# Substitutions in a minibinder against a Leptospira ribbon-helix-helix antitoxin

The site on this Leptospira ribbon-helix-helix antitoxin poses a mixed chemical problem. An exposed β-strand offers backbone hydrogen bonds, while the neighbouring helices interleave nonpolar side chains with acidic and basic ones. A binder must cover the nonpolar surface without stranding those charges away from water. All structures and effects on binding described here are a model's predictions, not measurements.

Target sequence: MLATKSVTVRIDNDTLDRFERLAQKAQKSAFGTFSTDSIQDFLRRLLKNELDRLESKVANSPKV

Starting design: SLSSFSSLEIEADEDGNYYYLRFDLDNPEDRMALIFFLILMAKVEGKVSKEEFEFIYRTLRSVGVPISKDEFKKIFIAVISN

Modelled complex:
Amino acid sequence: MLATKSVTVRIDNDTLDRFERLAQKAQKSAFGTFSTDSIQDFLRRLLKNELDRLESKVANSPKV
Amino acid sequence: SLSSFSSLEIEADEDGNYYYLRFDLDNPEDRMALIFFLILMAKVEGKVSKEEFEFIYRTLRSVGVPISKDEFKKIFIAVISN
């Protein structure tokens, strides 16, 4: 039933620098050079933070 | 449950000039990650406009992401608001 589909998005270093500047407005970054592991962790954290923000905006109602 | 996007594949180019994100569209976390990522790219490029909204929406539909325009609009606004 399910076909495996994937989408690959390419990011250059200039775009990564822009993402880092956006994140630094909320929090300081001590390092300006990316490694593969460091960049992977950064991008995952960026996406998680956006998900957490969205979920917080939706789930701001008191519980029953 | 907590999403960490730990299953998202991210690979560096051998020369270090590019990074590649692979989104598995059968994985709900990866679908949400793709939506967020495309909106965030528009935000960091300063292209937050109706034209960019429509372009991203069409792109998501063309790759098979099952999102309505109203649902996408809510996410788009939430992401660009901060």
């Amino acid at each position: 039933m399910l076909a495996t589909k994937s989408v690959t998005v390419r990011i250059d270093n200039d775009t990564l620098d822009r993402f880092e500047r956006l994140a630094q407005k909320a929090q300081k970054s001590a390092f300006g050079t990316f490694s593969t592991d460091s960049i992977q962790d950064f991008l995952r954290r960026l996406l998680k933070n956006e998900l957490d923000r969205l979920e917080s905006k939706v789930a701001n109602s008191p519980k029953v | 449950s907590l999403s960490s996007f730990s299953s998202l594949e991210i690979e560096a180019d051998e020369d270090g000039n590019y990074y590649y994100l692979r989104f598995d569209l059968d994985n709900p976390e990866d679908r949400m990650a793709l939506i967020f990522f495309l909106i965030l790219m528009a935000k960091v490029e300063g292209k937050v406009s109706k034209e960019e909204f429509e372009f991203i929406y069409r792109t998501l539909r063309s790759v098979g992401v099952p999102i309505s325009k109203d649902e996408f609009k809510k996410i788009f606004i939430a992401v660009i608001s901060n």

The 82-residue starting design pairs its second strand with the target's strand and lays its first helix against the target's helices. Each trial makes substitutions in the current lead, initially this design, and is compared with it.

## 1. I10E and G16Y

Following I10E and G16Y, the complex is predicted to be less stable. In the lead, I10 on the binder's first strand rests against target Q40, L43 and R44, and loop residue G16 makes a backbone hydrogen bond to target N13. The variant cannot be placed reliably. A carboxylate beside a leucine or the loss of glycine's flexibility could be responsible, and neither substitution is kept.

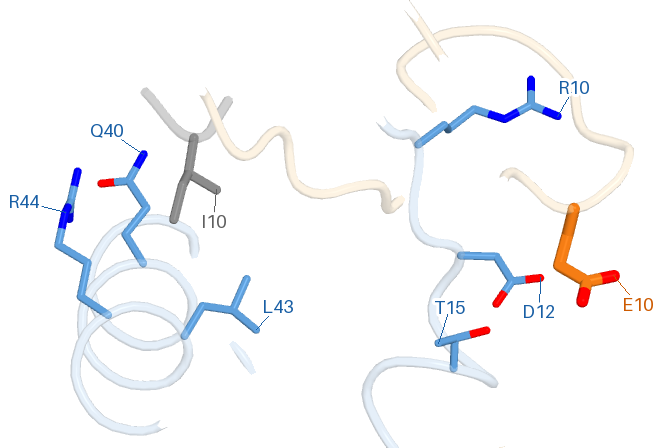
I10E near target Q40, L43 and R44, with the variant laid onto the earlier pose; in close-ups the old side chain is gray, the new one orange and target residues blue. These views use one predicted model apiece and draw its polar contacts as dashes; the text counts only contacts that most of the models share.

## 2. L21V

L21V yields a binder expected to grip the target about as firmly as the current lead. On the second strand, binder L21 pairs through its backbone with target V9 and contacts target I11. Valine suits strands and could preserve that pairing, but the variant's pose is too uncertain to confirm this. Leucine stays.

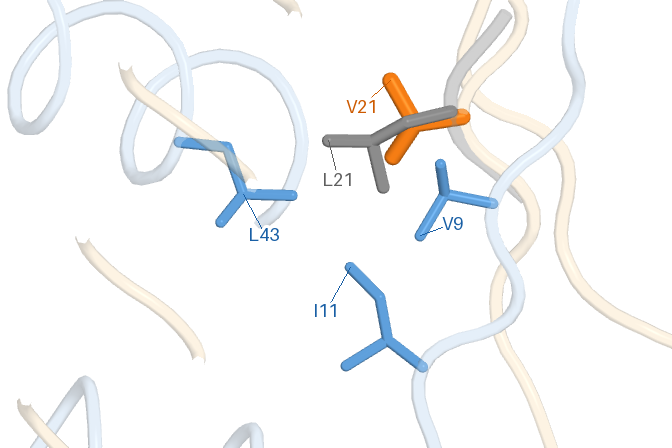
L21V beside target V9, I11 and L43.

## 3. A12Q and Y18I

By the model's reckoning, the A12Q/Y18I variant binds more weakly than the current lead. Binder A12 has no persistent target contact, whereas Y18 lies against target R10 and D12. Isoleucine lacks the flat ring and hydroxyl that suit such charged neighbours, although the pairing and an unreliable pose leave the cause open. Both substitutions are dropped.

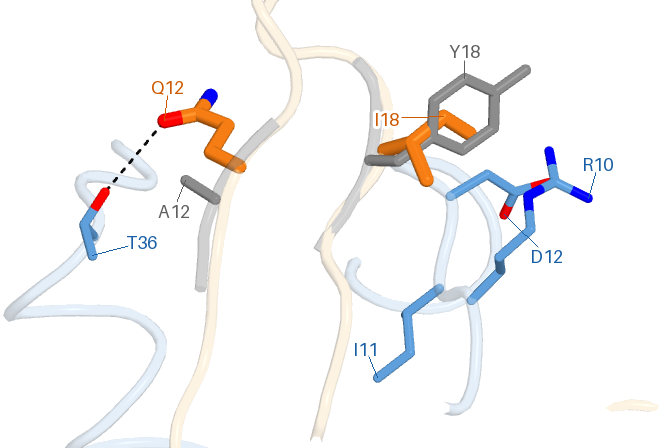
Y18I and A12Q with target R10, I11, D12 and T36.

## 4. A33W

With A33W, the computed complex is less stable. Binder A33, in the first helix, only grazes target L47. No dependable pose emerges for the variant, but the bulky indole may need more room than this spot offers. Alanine is retained.

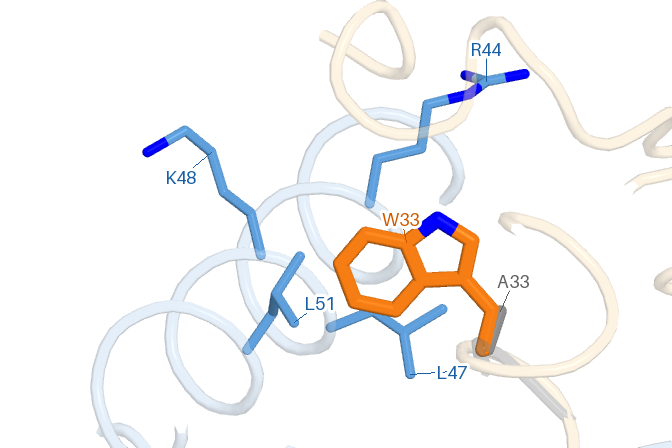
A33W near target R44, L47, K48 and L51, with the variant laid onto the earlier pose.

## 5. I10L

I10L gives a binder predicted to hold the target less firmly than the current lead. Its placement is uncertain, so the fate of the contacts with target Q40, L43 and R44 is unknown. Leucine matches isoleucine in size and nonpolar character, which suggests that shape or the strand preference of a β-branched residue matters here. I10 stays.

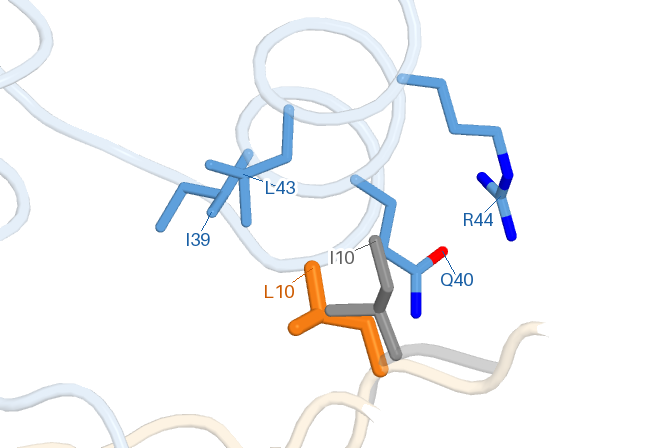
I10L near target I39, Q40, L43 and R44, with the variant laid onto the earlier pose.

## 6. S3Q and F36Q

The model rates the S3Q/F36Q variant a weaker binder than the current lead. Binder S3 only brushes target K48 and L51, while F36 in the first helix covers target E50, L51 and L54. A polar amide is plausibly a poor cover for leucines, but the pose is unresolved and S3Q may contribute. The pair is discarded.

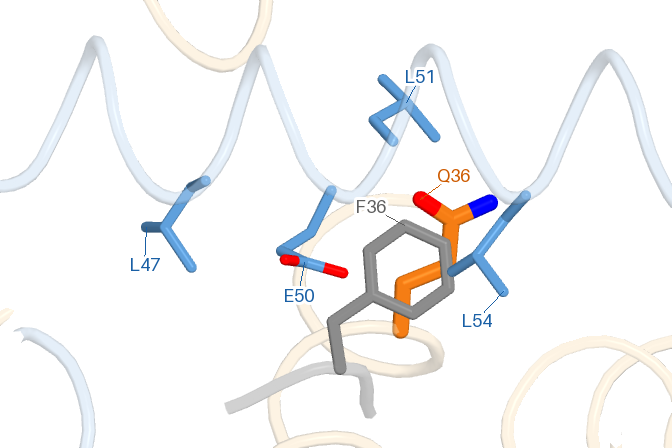
F36Q facing target L47, E50, L51 and L54.

## 7. L40V

Following L40V, the predicted complex is less stable. Binder L40 reaches from the first helix to target F19, L46 and E50. Valine is shorter and less suited to helices, so it may leave this largely nonpolar patch underfilled, though no reliable pose shows it. Leucine is kept.

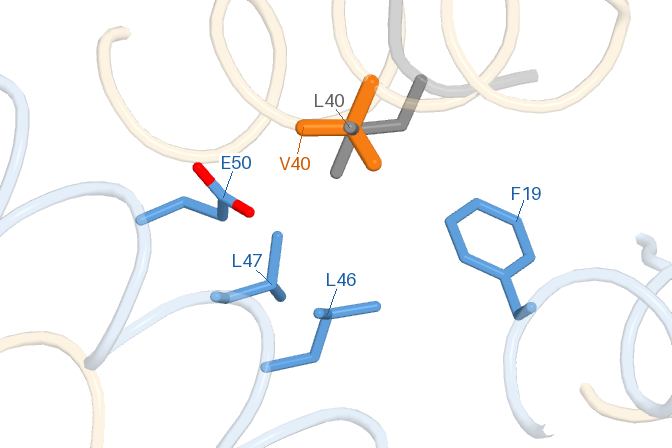
L40V among target F19, L46, L47 and E50.

## 8. L21P and S81R

L21P with S81R yields a binder expected to grip less firmly than the current lead, and its pose is indeterminate. Proline has no amide hydrogen and distorts strands, so it probably disrupts the pairing of binder position 21 with target V9. S81R also puts a positive charge where serine skims target K57. Either could be costly, and neither is adopted.

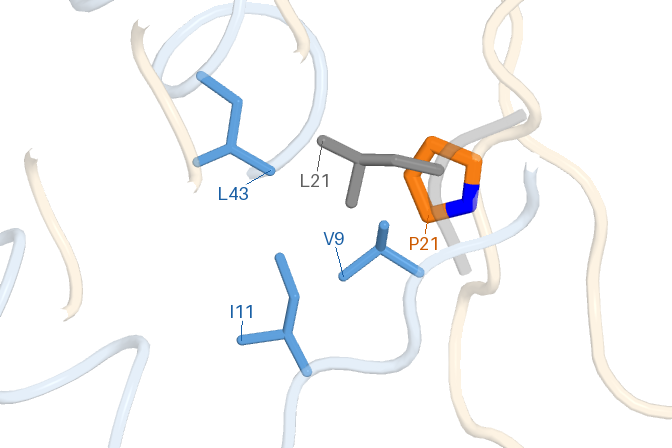
L21P beside target V9, I11 and L43, with the variant laid onto the earlier pose.

## 9. V79T and N82D

By the model's reckoning, the V79T/N82D variant is a far stronger binder than the current lead. In the binder's third helix, V79 makes only glancing contact with target E50 and R53, whereas T79 settles against E50. At the C-terminus, N82 rests on target R53, but D82 scarcely reaches it.

Threonine adds a hydroxyl, with little change of shape, beside a charged surface. Aspartate may complement the target's basic R53 and K57 at a distance, although no salt bridge appears. The gain cannot be assigned to either alone, and both enter the new lead.

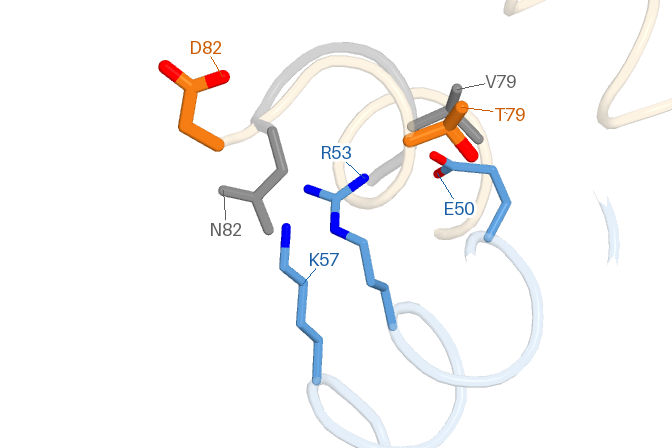
N82D and V79T with target E50, R53 and K57.

## 10. L8Y and D82N

After L8Y and D82N, the modelled complex is far less stable and has no dependable pose. Binder L8 hydrogen-bonds to target R44 through its backbone, and a bulkier residue could displace this loop. D82N removes the negative charge near target R53. Because the two change together, the value of D82 remains unproven. The lead is unchanged.

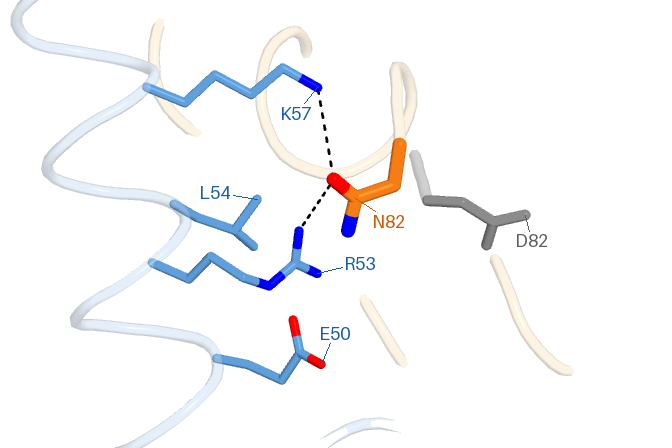
D82N near target E50, R53, L54 and K57.

## 11. Y19W and S81I

Y19W with S81I gives a binder predicted to grip about as firmly as the current lead. Like tyrosine, binder W19 pairs through its backbone with target I11 and contacts target I11, L16 and I39, and its larger ring also reaches target T36. Binder I81 keeps the backbone hydrogen bond to target R53 and adds one to K57. These additions bring no clear net benefit, and the pair is not carried forward.

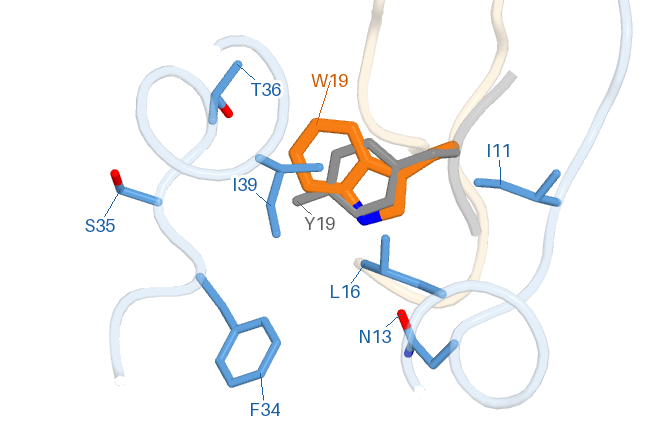
Y19W with target I11, L16, T36 and I39.

## 12. L40Y and E71W

The L40Y/E71W variant is computed to be a far weaker binder than the current lead, with no trustworthy placement. Tyrosine may crowd the patch formed by target F19, L46 and E50. Together with trial 7, this suggests that binder position 40 needs leucine's size. However, E71W in the third helix could affect the binder's own fold, even though E71 has no lasting target contact. Both are set aside.

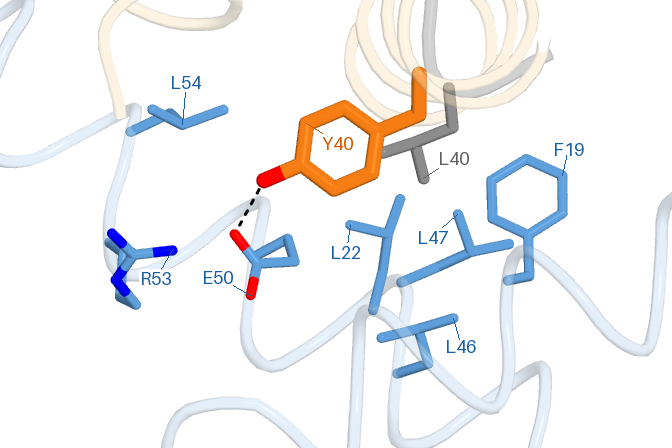
L40Y among target F19, L22, L46 and E50.

## 13. N17A and R22N

Following N17A and R22N, the complex is predicted to be far less stable. Binder N17 sits in a loop at the fringe of target I11, D12 and N13, while R22 lies against target S6 and hydrogen-bonds to it. The shorter asparagine may not reach S6, and alanine may alter the loop. With the pose unresolved, both remain conjecture, and neither substitution is kept.

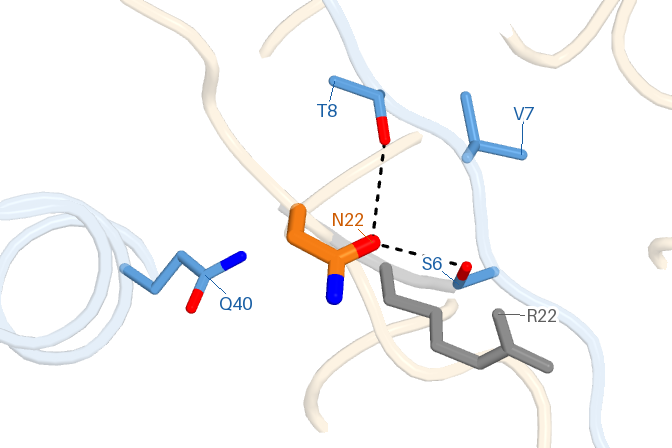
R22N beside target S6, V7 and T8.

## 14. T79I

T79I yields a binder expected to hold the target far less firmly than the current lead. Binder T79 contacts target E50, and the isoleucine variant cannot be placed with confidence. This single substitution shows that the position matters in the model. Since valine also belongs to a poorer design, a small polar side chain appears to suit this charged surface better than a hydrocarbon. Threonine stays.

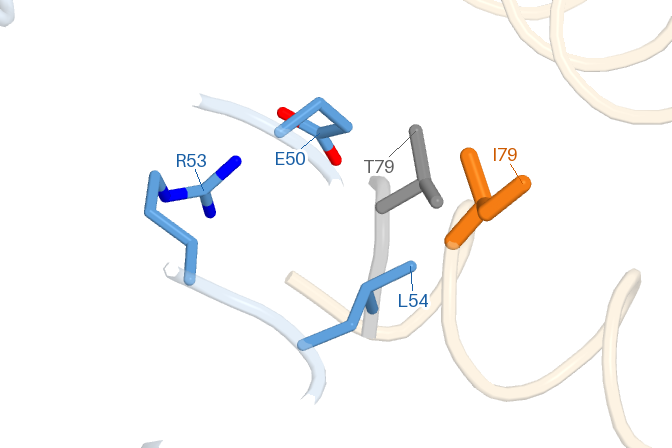
T79I facing target E50, R53 and L54.

## 15. F36L

By the model's reckoning, the F36L variant is a stronger binder than the current lead. Binder F36 spans target E50, L51 and L54, whereas L36 retains only L51, and binder A78 also loses contact with target L54. In exchange, binder F37 gains target L47, binder M41 gains target I11, and binder V63 forms a backbone hydrogen bond to target K5.

The smaller side chain may let the first helix seat more closely while remaining nonpolar, unlike the glutamine of trial 6. This variant becomes the lead.

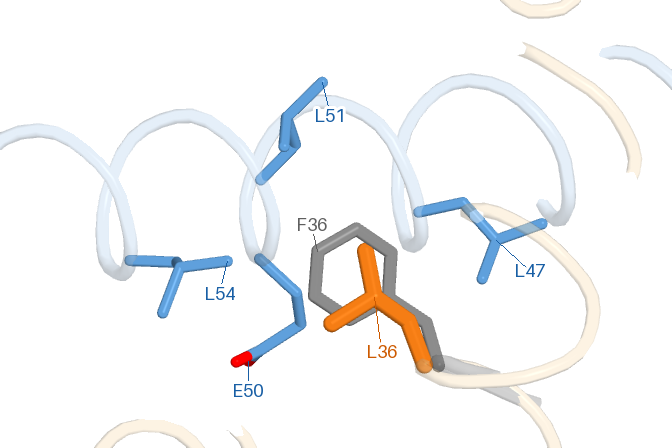
F36L facing target L47, E50, L51 and L54.

## 16. Y20D and A78D

With Y20D and A78D, the computed complex is less stable. On the second strand, binder D20 keeps tyrosine's contacts with target T8 and R10 and adds a salt bridge to R10. In the third helix, D78 keeps alanine's interactions with target K57, and adds contact with target L54 and a backbone hydrogen bond to target R53.

Elsewhere, binder Y18 loses target D12, binder I75 loses target L54, and binder V44 loses its hydrogen bond to target R18. These losses, or aspartate's poor fit within strands and helices, may outweigh the gains. Neither substitution is retained.

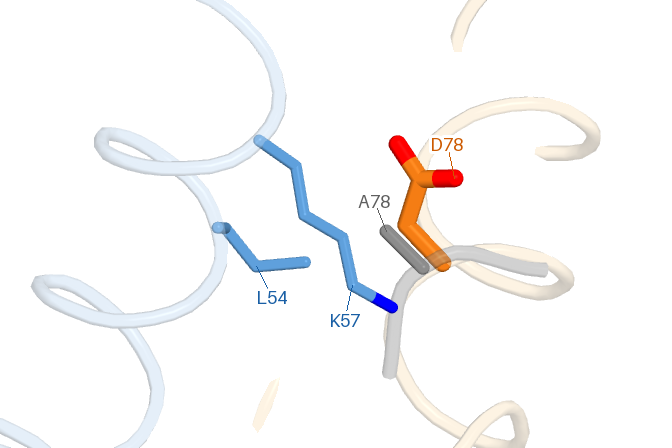
A78D beside target L54 and K57.

## 17. R22Q and S81Y

R22Q with S81Y gives a binder predicted to grip far less firmly than the current lead. Binder Q22 only skims target S6, on which arginine rests, and Y81 keeps the backbone hydrogen bond to target K57 but not to R53. Binder I10 loses target R44 and binder F37 loses target L47, while binder L21 and R31 gain target L43 and V64, respectively. As in trial 13, replacing arginine accompanies a large setback, but again not in isolation. The pair is dropped.

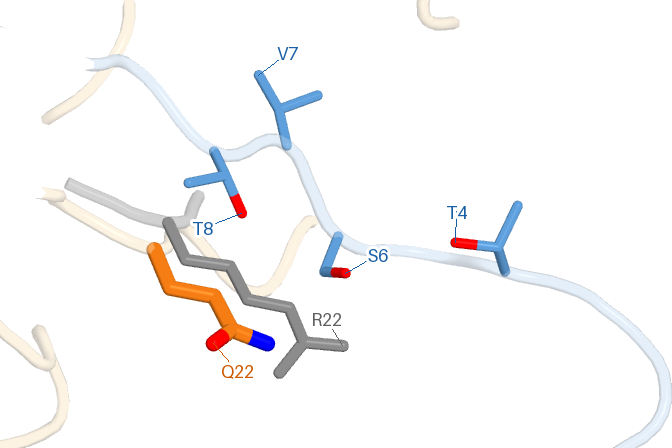
R22Q beside target T4, S6, V7 and T8.

## 18. M41K

The model rates the M41K variant a weaker binder than the current lead. From the first helix, binder M41 contacts target I11 and F19, whereas lysine has only marginal contact with target R10, T15 and F19. Binder F5, I10 and F37 also lose contacts, despite some gains for binder S6, I10 and L21. A charged amine probably resists burial in this nonpolar patch. Methionine stays.

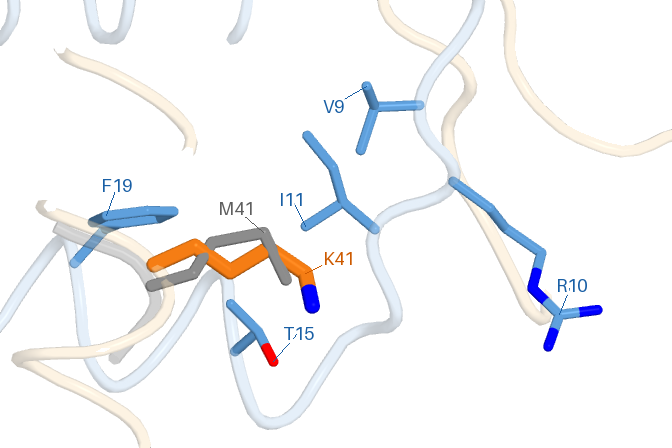
M41K near target R10, I11, T15 and F19.

## 19. F5E and E45D

Following F5E and E45D, the predicted complex is far less stable. In the binder's N-terminal loop, F5 lies across target R44, L47, K48 and L51 and makes a backbone hydrogen bond to R44, whereas E5 holds no persistent contact. Binder D45 forms a salt bridge with target R18, which E45 only grazes, but binder I10, F37 and M41 each lose contact with part of the target. Losing the aromatic anchor is the likelier cause, though it is not isolated. Neither substitution is kept.

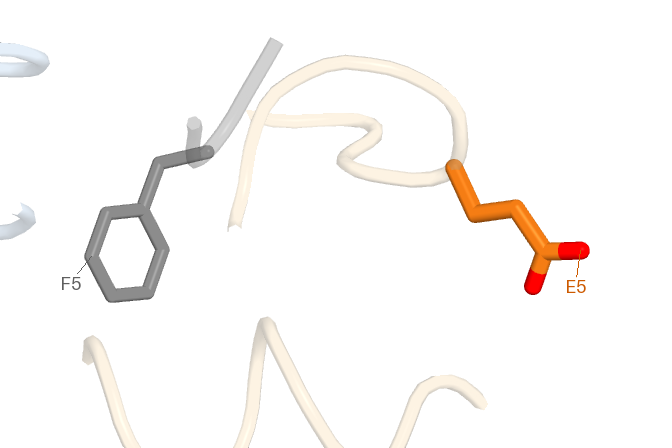
F5E, with the old binder laid onto the new pose and no target residue close enough to be drawn.

## What the target asks of a binder

The best design is that of trial 15, carrying F36L, V79T and N82D. It has a confidently modelled interface and is predicted to bind far better than the starting design.

Final design: SLSSFSSLEIEADEDGNYYYLRFDLDNPEDRMALILFLILMAKVEGKVSKEEFEFIYRTLRSVGVPISKDEFKKIFIATISD

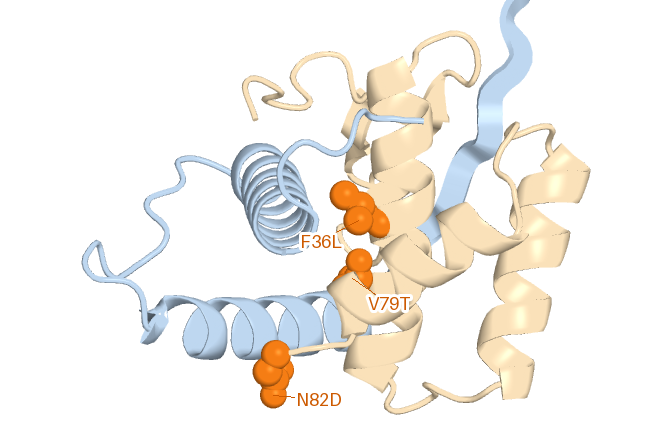
The whole final complex, with the target pale blue, the binder pale orange and side chains that differ from the start as orange spheres.

The predictions favor an intact strand pairing, in which binder Y19, L21, F23 and L25 make backbone hydrogen bonds to target I11, V9, V7 and K5. Position 19 appears to accept either tyrosine or tryptophan, and position 21 perhaps valine. Y18, Y20 and R22 cover the polar face of the target's strand and seem worth keeping, although the evidence comes only from paired substitutions.

Against the target's nonpolar surface, the predictions favor closely fitted hydrophobic side chains. These include the binder's F5 over target L47 and L51, isoleucine at 10 against target L43, and leucine at 36 against target L51. F37, L40 and M41 gather around target F19, with a small residue at 33. Near target E50, R53 and K57, the preference turns polar, with threonine at binder position 79 and, less certainly, aspartate at 82.

The predictions argue against charge on nonpolar patches, proline in the paired strand, added bulk at 33 and a larger hydrocarbon at 79. They also caution against trading established contacts for a new salt bridge, since both variants that form one are expected to bind more weakly.